The starting design is an antibody Fv that sits against a mostly helical surface of its target, a bacterial transcriptional regulatory protein. All structures and outcomes here are computed predictions, and none has been checked by experiment.

Target sequence: MEPMNRKIAARCLAELGNLTRLDIYRLLVRAGPPGLSITDIQTRLDVPASTLAFHLRGLVTAGLVAQEKNGRTVICRARYDRMDGVIAFLREHCCEGFASDAPAAATRRAS

Starting design: VH: QITLKESGPTLVKPTQTLTLTCTVSGFLDPDAVDHWIRQPPGKALEWLGVIMPKDAEFYNAAFMSRLTITKDNSKNQVVLTMNNMDPVDTATYYCARDSGLTDALAYWGQGTLVTVSS VL: DIQMTQSPSSLSASVGDRVTITCKASQDIGNFVAWYQQKPGKAPKLLIYDADDRATGVPDRFSGSGYGTDFTFTISSLQPEDIATYFCQQYDDLPFTFGQGTKLEIK

Predicted starting complex, target first:
């Protein structure tokens, strides 16, 4: 998994901007570490198989979902470390301000 | 570096079945995602369908009843079969492959013009 | 199906001009837009993907921008070899859909 940067963060956010991919991701978060099979996801979301396969591929490529072969079944799981990385990236430098933007303008008032 | 090339008949009669083969030169990629697109003369591109790893196939609903895409990894080929051809199906047909990093179509064949007439 | 409405349908400009082409999607598609160049008798060539990323080997005079529904493709300084038709395409959802194209000519 590649380290977080603005390009990876933007890709993850763009993938989750689609309603179907958002629903898939949130369903997998609810499922937790056991994950869900592709059939389980399809049944629960009531989406066409072709649509599900396309959107899962986008989520997997972005690193938001992992797939593991378990016999003849593919189990999908949300990648919490990827999402935690996106959130940390968005929050990086929180509340630091901009030192060069702090003029002494507030001291001019004397009435 | 890969190269895609479409081959097959250039003239088909109405009601006949069109079979086009896309041959990929270079490295066999079992994770490849390959598409078929067509362009009627002077018109916009029309996406026909895709074949993904594990033979997951997805077709444009407008063509779904007539369209089959198959893959032969031993020959590094992707085959389009389109039934019941009509003169409105006259177009240049392209195969294309994404980059593996994005779903945008990074690699295109040169295209083959298929004319449907009596 | 997601409709891509491209404008203008044709455009005439001089060498060195800045050229702008727009596409509007019928629904929010994030940044899942590609731009292609197609010269007469040739296959399309990918120029821009993910709305603003240049494909490998594409000159930096070509750029893209946009998010959601409104997308822009720009040639910063038109060159004689840029005569072509340009297409936008969405890949947020199936089926993939294309704009109608913009035919670019040098006057």
């Amino acid at each position: 998994m590649e380290p977080m940067n603005r390009k990876i963060a933007a890709r993850c956010l763009a993938e989750l901007g689609n309603l179907t991919r958002l629903d898939i991701y949130r369903l997998l978060v609810r499922a937790g570490p056991p994950g869900l099979s592709i059939t389980d996801i399809q049944t629960r979301l009531d989406v066409p198989a072709s649509t599900l396969a396309f959107h899962l591929r986008g989520l997997v490529t972005a690193g938001l979902v992992a797939q593991e072969k378990n016999g003849r079944t593919v189990i999908c799981r949300a990648r919490y470390d990827r999402m935690d990385g996106v959130i940390a990236f968005l929050r990086e430098h929180c509340c630091e301000g901009f030192a060069s933007d702090a003029p002494a303008a507030a001291t001019r008032r004397a009435s | 570096q890969i190269t895609l090339k479409e081959s097959g008949p250039t003239l088909v009669k109405p009601t006949q079945t069109l079979t086009l083969t896309c041959t990929v030169s270079g490295f066999l990629d079992p994770d490849a995602v390959d598409h078929w697109i067509r362009q009627p003369p002077g018109k916009a591109l029309e996406w026909l369908g895709v074949i993904m790893p594990k033979d997951a196939e997805f077709y444009n609903a407008a063509f779904m009843s007539r369209l089959t895409i198959t893959k032969d990894n031993s020959k590094n080929q992707v085959v389009l079969t389109m039934n019941n051809m009509d003169p409105v199906d006259t177009a240049t047909y392209y195969c294309a492959r994404d980059s593996g990093l994005t779903d945008a179509l990074a690699y295109w064949g040169q295209g083959t013009l298929v004319t449907v007439s009596s | 199906d997601i409709q891509m409405t491209q404008s203008p349908s044709s455009l005439s400009a001089s060498v060195g001009d800045r050229v702008t082409i727009t596409c509007k999607a019928s629904q929010d598609i994030g940044n899942f837009v590609a731009w292609y160049q197609q010269k007469p008798g040739k296959a399309p060539k990918l120029l821009i993907y993910d709305a603003d990323d240049r494909a490998t080997g594409v000159p930096d005079r070509f750029s893209g921008s946009g998010y959601g529904t409104d997308f822009t493709f720009t040639i910063s300084s038109l060159q004689p070899e840029d005569i072509a038709t340009y297409f936008c395409q969405q890949y947020d959802d199936l089926p993939f859909t294309f704009g109608q194209g913009t035919k670019l000519e040098i006057k």

Numbering runs sequentially along each chain rather than by an antibody scheme. Heavy-chain Asp98 and Asp103 form salt bridges with target Arg57, and heavy-chain Val33 rests against the same arginine. Light-chain Leu94 and Phe96 cover target Phe54, while light-chain Phe32 lies across target Ala14 and Glu15. Light-chain Asp92 and Asp93 add polar contacts. Each candidate is built on the best design so far, called the parent, and compared with it.

The first candidate carries heavy-chain p.Ala56Ile in CDR-H2, where the alanine has no steady contact with the target. With this replacement, predicted binding gets much worse. No reliable pose emerges, so the contacts cannot explain the loss. The branched side chain may fit poorly in the loop as it stands.

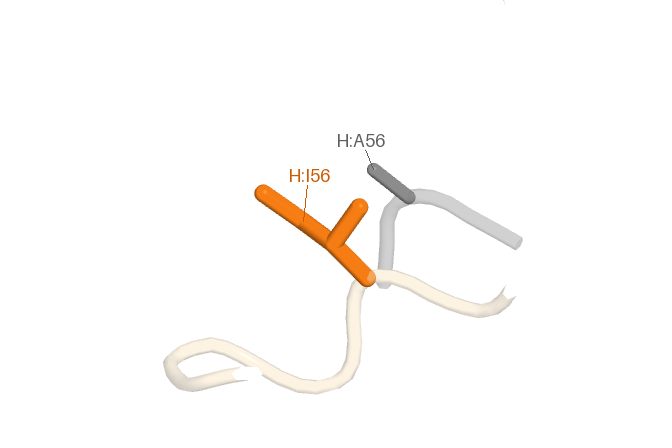
Heavy-chain p.Ala56Ile, with the old side chain gray and the new one orange; target residues, blue in close-ups, are too distant to appear here. In every panel, a dashed line is a polar contact in that particular model; only those that persist from model to model count as bonds in the text.

The next candidate is heavy-chain p.Met52Tyr + p.Asp103Val. Met52 in CDR-H2 grazes target Ala53, and Asp103 in CDR-H3 pairs with target Arg57. The combination lowers predicted affinity and leaves the binder's placement uncertain. Added aromatic bulk or the short, branched valine could be responsible.

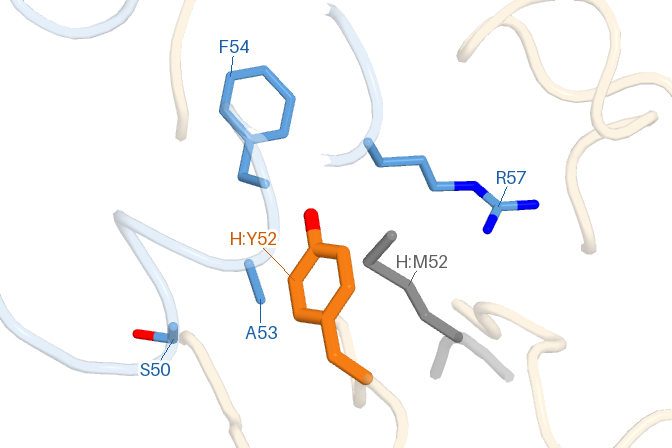
Heavy-chain p.Met52Tyr with target Ser50, Ala53, Phe54 and Arg57.

Heavy-chain p.Met52Trp + p.Phe58Tyr changes the same methionine along with a CDR-H2 phenylalanine that leans on target Ser50. This variant is expected to be far less able to bind. It has no dependable pose either. Both candidates with a ring at heavy-chain position 52 lose ground, which suggests limited room, although neither tests that replacement alone.

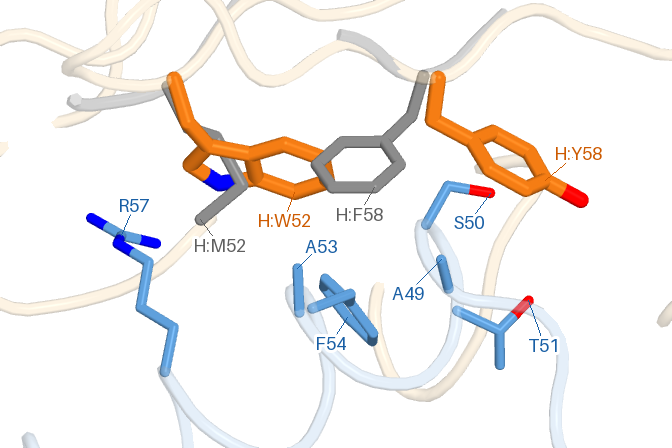
Heavy-chain p.Met52Trp + p.Phe58Tyr with target Ala49, Ser50, Thr51, Ala53, Phe54 and Arg57.

Light-chain p.Asn31Leu replaces a CDR-L1 asparagine that only brushes target Ala14. Here predicted binding gets much better, and the candidate becomes the parent. The leucine settles against target Ala10, Arg11 and Ala14. Two alanine methyl groups and the aliphatic stem of an arginine make a nonpolar patch, which probably suits leucine better than a polar amide. Packing also appears elsewhere, including between light-chain framework Tyr67 and target Ala14.

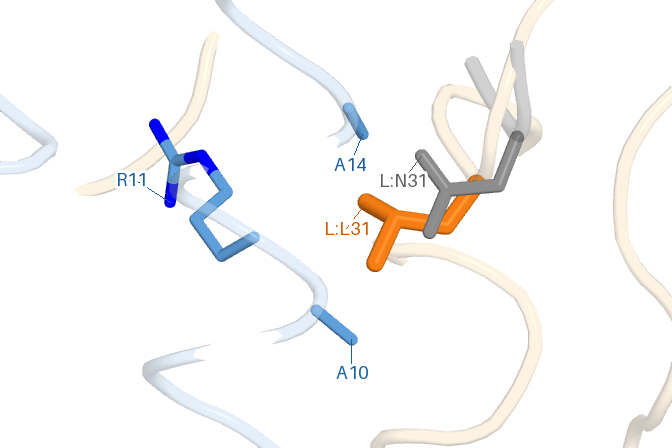
Light-chain p.Asn31Leu with target Ala10, Arg11 and Ala14.

Heavy-chain p.Asp103His exchanges an aspartate that now touches target Phe54 as well as pairing with Arg57. The replacement raises predicted affinity and is carried forward. Histidine lies against both target residues and hydrogen-bonds to the Phe54 backbone. Heavy-chain Asp31 and Leu101 gain backbone hydrogen bonds to target Arg57 and Thr61, respectively. The lost salt bridge may be affordable because heavy-chain Asp98 already supplies one.

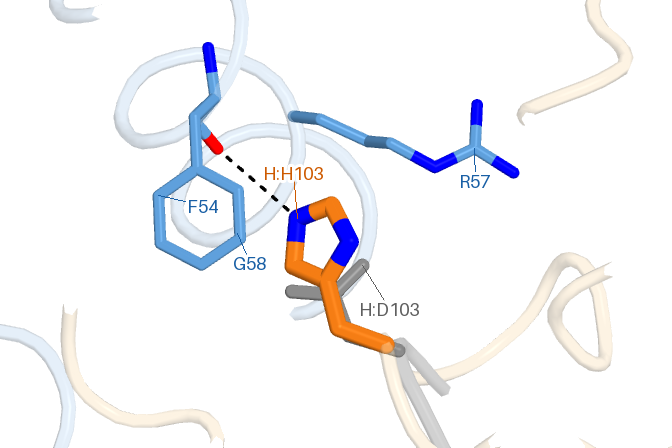
Heavy-chain p.Asp103His with target Phe54, Arg57 and Gly58.

Heavy-chain p.Leu101Arg alters a CDR-H3 residue whose backbone hydrogen-bonds to target Arg11 and Thr61. The variant is predicted to be about as able to bind as the parent, which is kept. Arginine preserves both bonds and adds a salt bridge to target Glu2. This position seems to work mainly through its backbone, and the extra ion pair may barely repay the cost of shedding water.

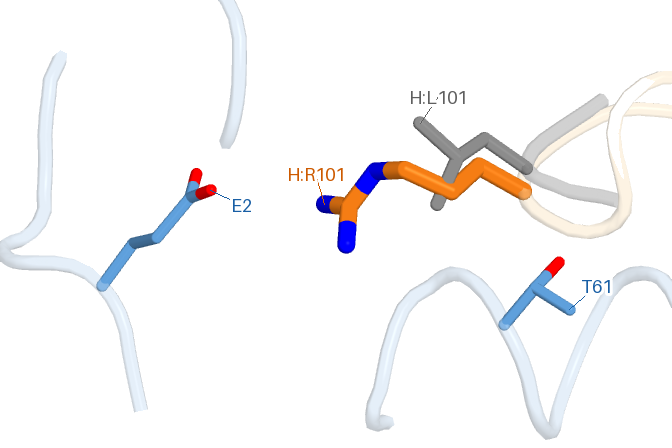
Heavy-chain p.Leu101Arg with target Glu2 and Thr61.

Heavy-chain p.His103Leu replaces the histidine that contacts target Phe54 and Arg57. Computed binding stays about where it was, and the parent is unchanged. Leucine gives up the hydrogen bond but covers target Phe54, Arg57 and Gly58, while a few contacts come and go elsewhere. The near tie suggests that well-fitted packing matters more here than any one polar bond.

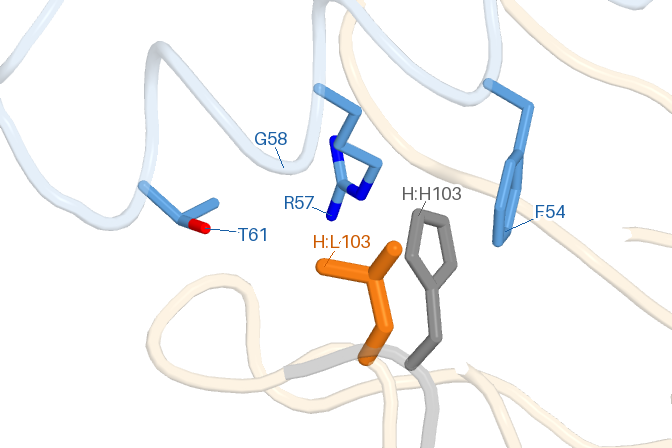
Heavy-chain p.His103Leu with target Phe54, Arg57, Gly58 and Thr61.

Heavy-chain p.Glu57Arg + light-chain p.Asp93Ile changes two acidic residues. Glu57 in CDR-H2 bonds through its backbone to target Ser50, and Asp93 in CDR-L3 hydrogen-bonds to target His55. Together the replacements sharply lower predicted affinity, and no trustworthy pose remains. Isoleucine cannot make the bond to histidine, and added positive charge may be unwelcome near the target's arginines, but these effects cannot be separated.

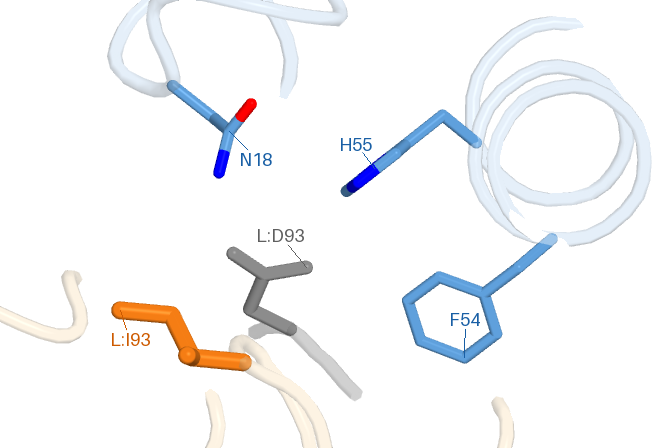
Light-chain p.Asp93Ile, laid onto the parent's pose, with target Asn18, Phe54 and His55.

Light-chain p.Leu31Met + p.Asp92Phe involves the leucine on the target's Ala10, Arg11 and Ala14 patch, and a CDR-L3 aspartate that hydrogen-bonds to target Asn18 and forms a salt bridge with Arg21. The variant is expected to be much less able to bind. Methionine no longer reaches target Ala14. Phenylalanine rests on target Gly17 and Asn18 and retains a backbone bond to Arg21, but both polar side-chain contacts disappear. The new packing probably cannot make up for them, although either replacement may contribute to the loss.

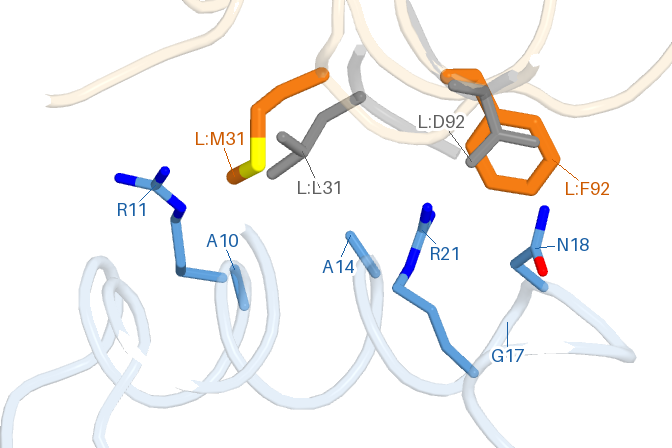
Light-chain p.Leu31Met + p.Asp92Phe with target Ala10, Arg11, Ala14, Gly17, Asn18 and Arg21.

Light-chain p.Tyr91Leu replaces a CDR-L3 tyrosine in only glancing contact with target Phe54. Predicted binding gets much worse. Leucine touches Phe54 just as lightly, yet hydrogen bonds shift across the interface, and heavy-chain His103 trades its bond to the target's Phe54 backbone for one to Glu15. The tyrosine may therefore serve as a support for the neighbouring loops.

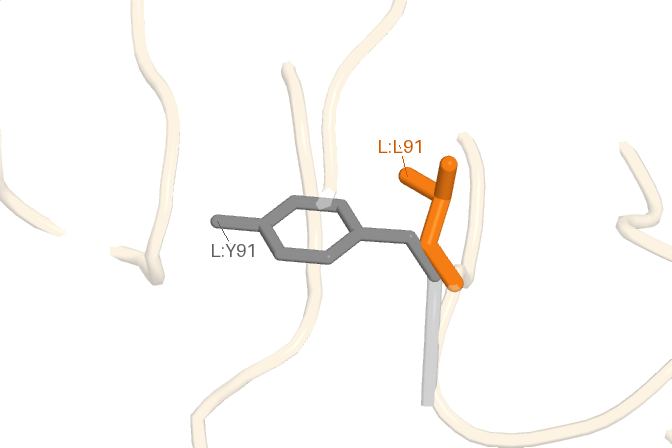
Light-chain p.Tyr91Leu, with no target residue near enough to be drawn.

Heavy-chain p.Asp31Glu + p.Val33Phe changes two CDR-H1 residues that meet target Arg57, the first through a backbone hydrogen bond and the second through packing. The pair raises predicted affinity and gives the new parent. Glu31 only skims target Arg57 and Lys69, whereas Phe33 spans target Phe54 and Arg57. The ring's wider reach is a plausible cause, but neither replacement is tested alone.

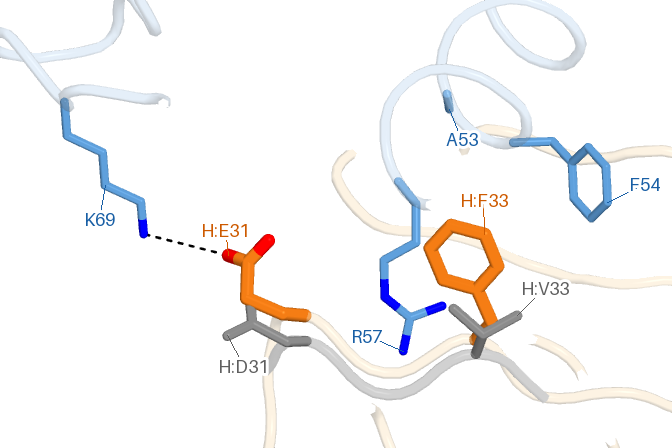
Heavy-chain p.Asp31Glu + p.Val33Phe with target Ala53, Phe54, Arg57 and Lys69.

Light-chain p.Asp92Leu changes only the aspartate that engages target Asn18 and Arg21. This variant is predicted to be far less able to bind, and it cannot be placed with confidence. Leucine resembles aspartate in shape but has no charge and no side-chain hydrogen bonds. Together with the earlier phenylalanine candidate, this points to a need for the carboxylate.

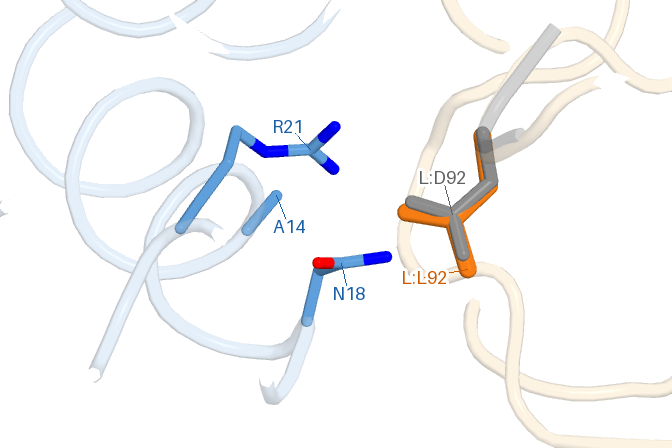
Light-chain p.Asp92Leu with target Ala14, Asn18 and Arg21.

Heavy-chain p.Ala56Ile + p.Phe58Asp returns to CDR-H2, where Ala56 now grazes target Ser50 and Ala53, and Phe58 rests on Ser50. With this pair, predicted binding gets better, and both replacements are kept. Isoleucine covers target Ala49, Ser50 and Ala53, while aspartate stays against Ser50 and adds a hydrogen bond to it. The same isoleucine fares badly in the starting design, so its effect appears to depend on context. The smaller neighbour may make room for it, or the intervening replacements may seat the loop differently.

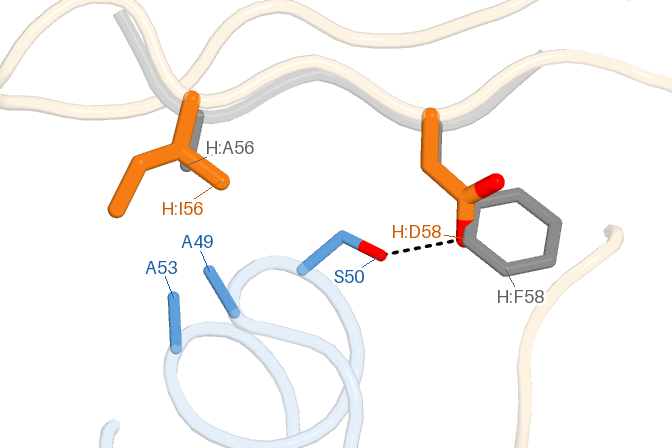
Heavy-chain p.Ala56Ile + p.Phe58Asp with target Ala49, Ser50 and Ala53.

Heavy-chain p.Leu101Ser + p.His103Trp alters the leucine whose backbone bonds to target Arg11 and Thr61, and the histidine on target Phe54 and Arg57. The combination lowers predicted affinity. Serine keeps only the bond to Arg11, and tryptophan retains the packing without the hydrogen bond. Heavy-chain Asp58 also loses its bond to target Ser50. Since leucine at position 103 manages without a hydrogen bond, tryptophan's bulk or the serine is a likelier cause.

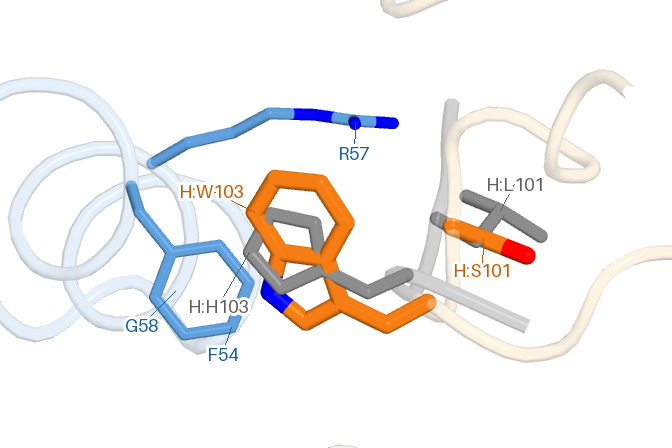
Heavy-chain p.Leu101Ser + p.His103Trp with target Phe54, Arg57 and Gly58.

Heavy-chain p.Ile56Pro + light-chain p.Leu31Asp replaces two aliphatic residues, one on target Ala49, Ser50 and Ala53 and the other on target Ala10, Arg11 and Ala14. The variant is expected to be much less able to bind. Proline scarcely reaches Ala53, and aspartate forms a salt bridge with Arg11 but leaves the alanines uncovered. One ion pair seems a poor exchange for two packed patches, and proline may also distort its loop.

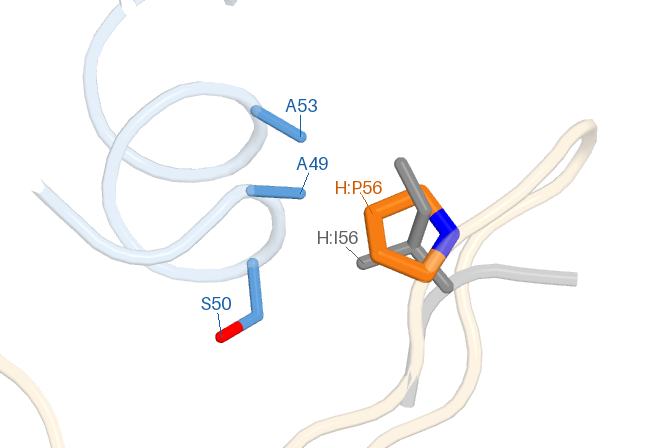
Heavy-chain p.Ile56Pro with target Ala49, Ser50 and Ala53.

The best design overall combines heavy-chain p.Asp31Glu + p.Val33Phe + p.Ala56Ile + p.Phe58Asp + p.Asp103His with light-chain p.Asn31Leu. It is predicted to bind far better than the starting design, and its interface is modelled with confidence.

Final design: VH: QITLKESGPTLVKPTQTLTLTCTVSGFLDPEAFDHWIRQPPGKALEWLGVIMPKDIEDYNAAFMSRLTITKDNSKNQVVLTMNNMDPVDTATYYCARDSGLTHALAYWGQGTLVTVSS VL: DIQMTQSPSSLSASVGDRVTITCKASQDIGLFVAWYQQKPGKAPKLLIYDADDRATGVPDRFSGSGYGTDFTFTISSLQPEDIATYFCQQYDDLPFTFGQGTKLEIK

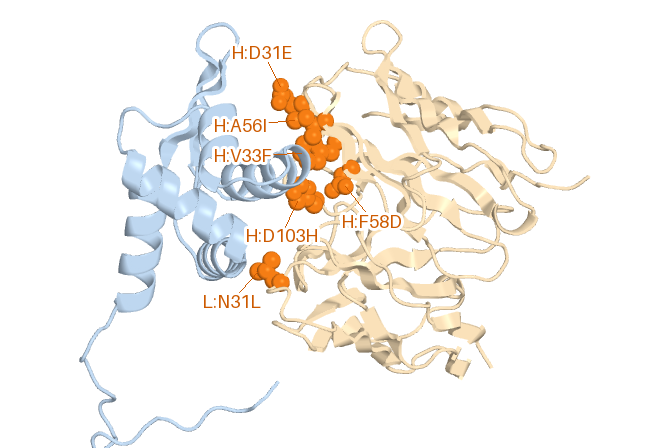
The whole final complex, with the target pale blue, the binder pale orange and the side chains that differ from the start as orange spheres.

Against this target, the predictions favor close packing around its Phe54 and Arg57. Heavy-chain Phe33, light-chain Leu94 and Phe96, and histidine or leucine at heavy-chain position 103 supply it, while heavy-chain Asp98 balances the arginine's charge. The target's two alanine-containing patches suit aliphatic side chains: leucine at light-chain position 31 and, in the final setting with Asp58 nearby, isoleucine at heavy-chain position 56. Polar partners are favored elsewhere, most clearly light-chain Asp92 for target Arg21 and probably light-chain Asp93 for target His55, with heavy-chain position 101 contributing through its backbone.

The predictions disfavor a hydrophobic residue at light-chain position 92 and leucine in place of light-chain Tyr91. Less certainly, they disfavor large rings at heavy-chain position 52, tryptophan at heavy-chain position 103, and giving up established nonpolar packing for a new salt bridge.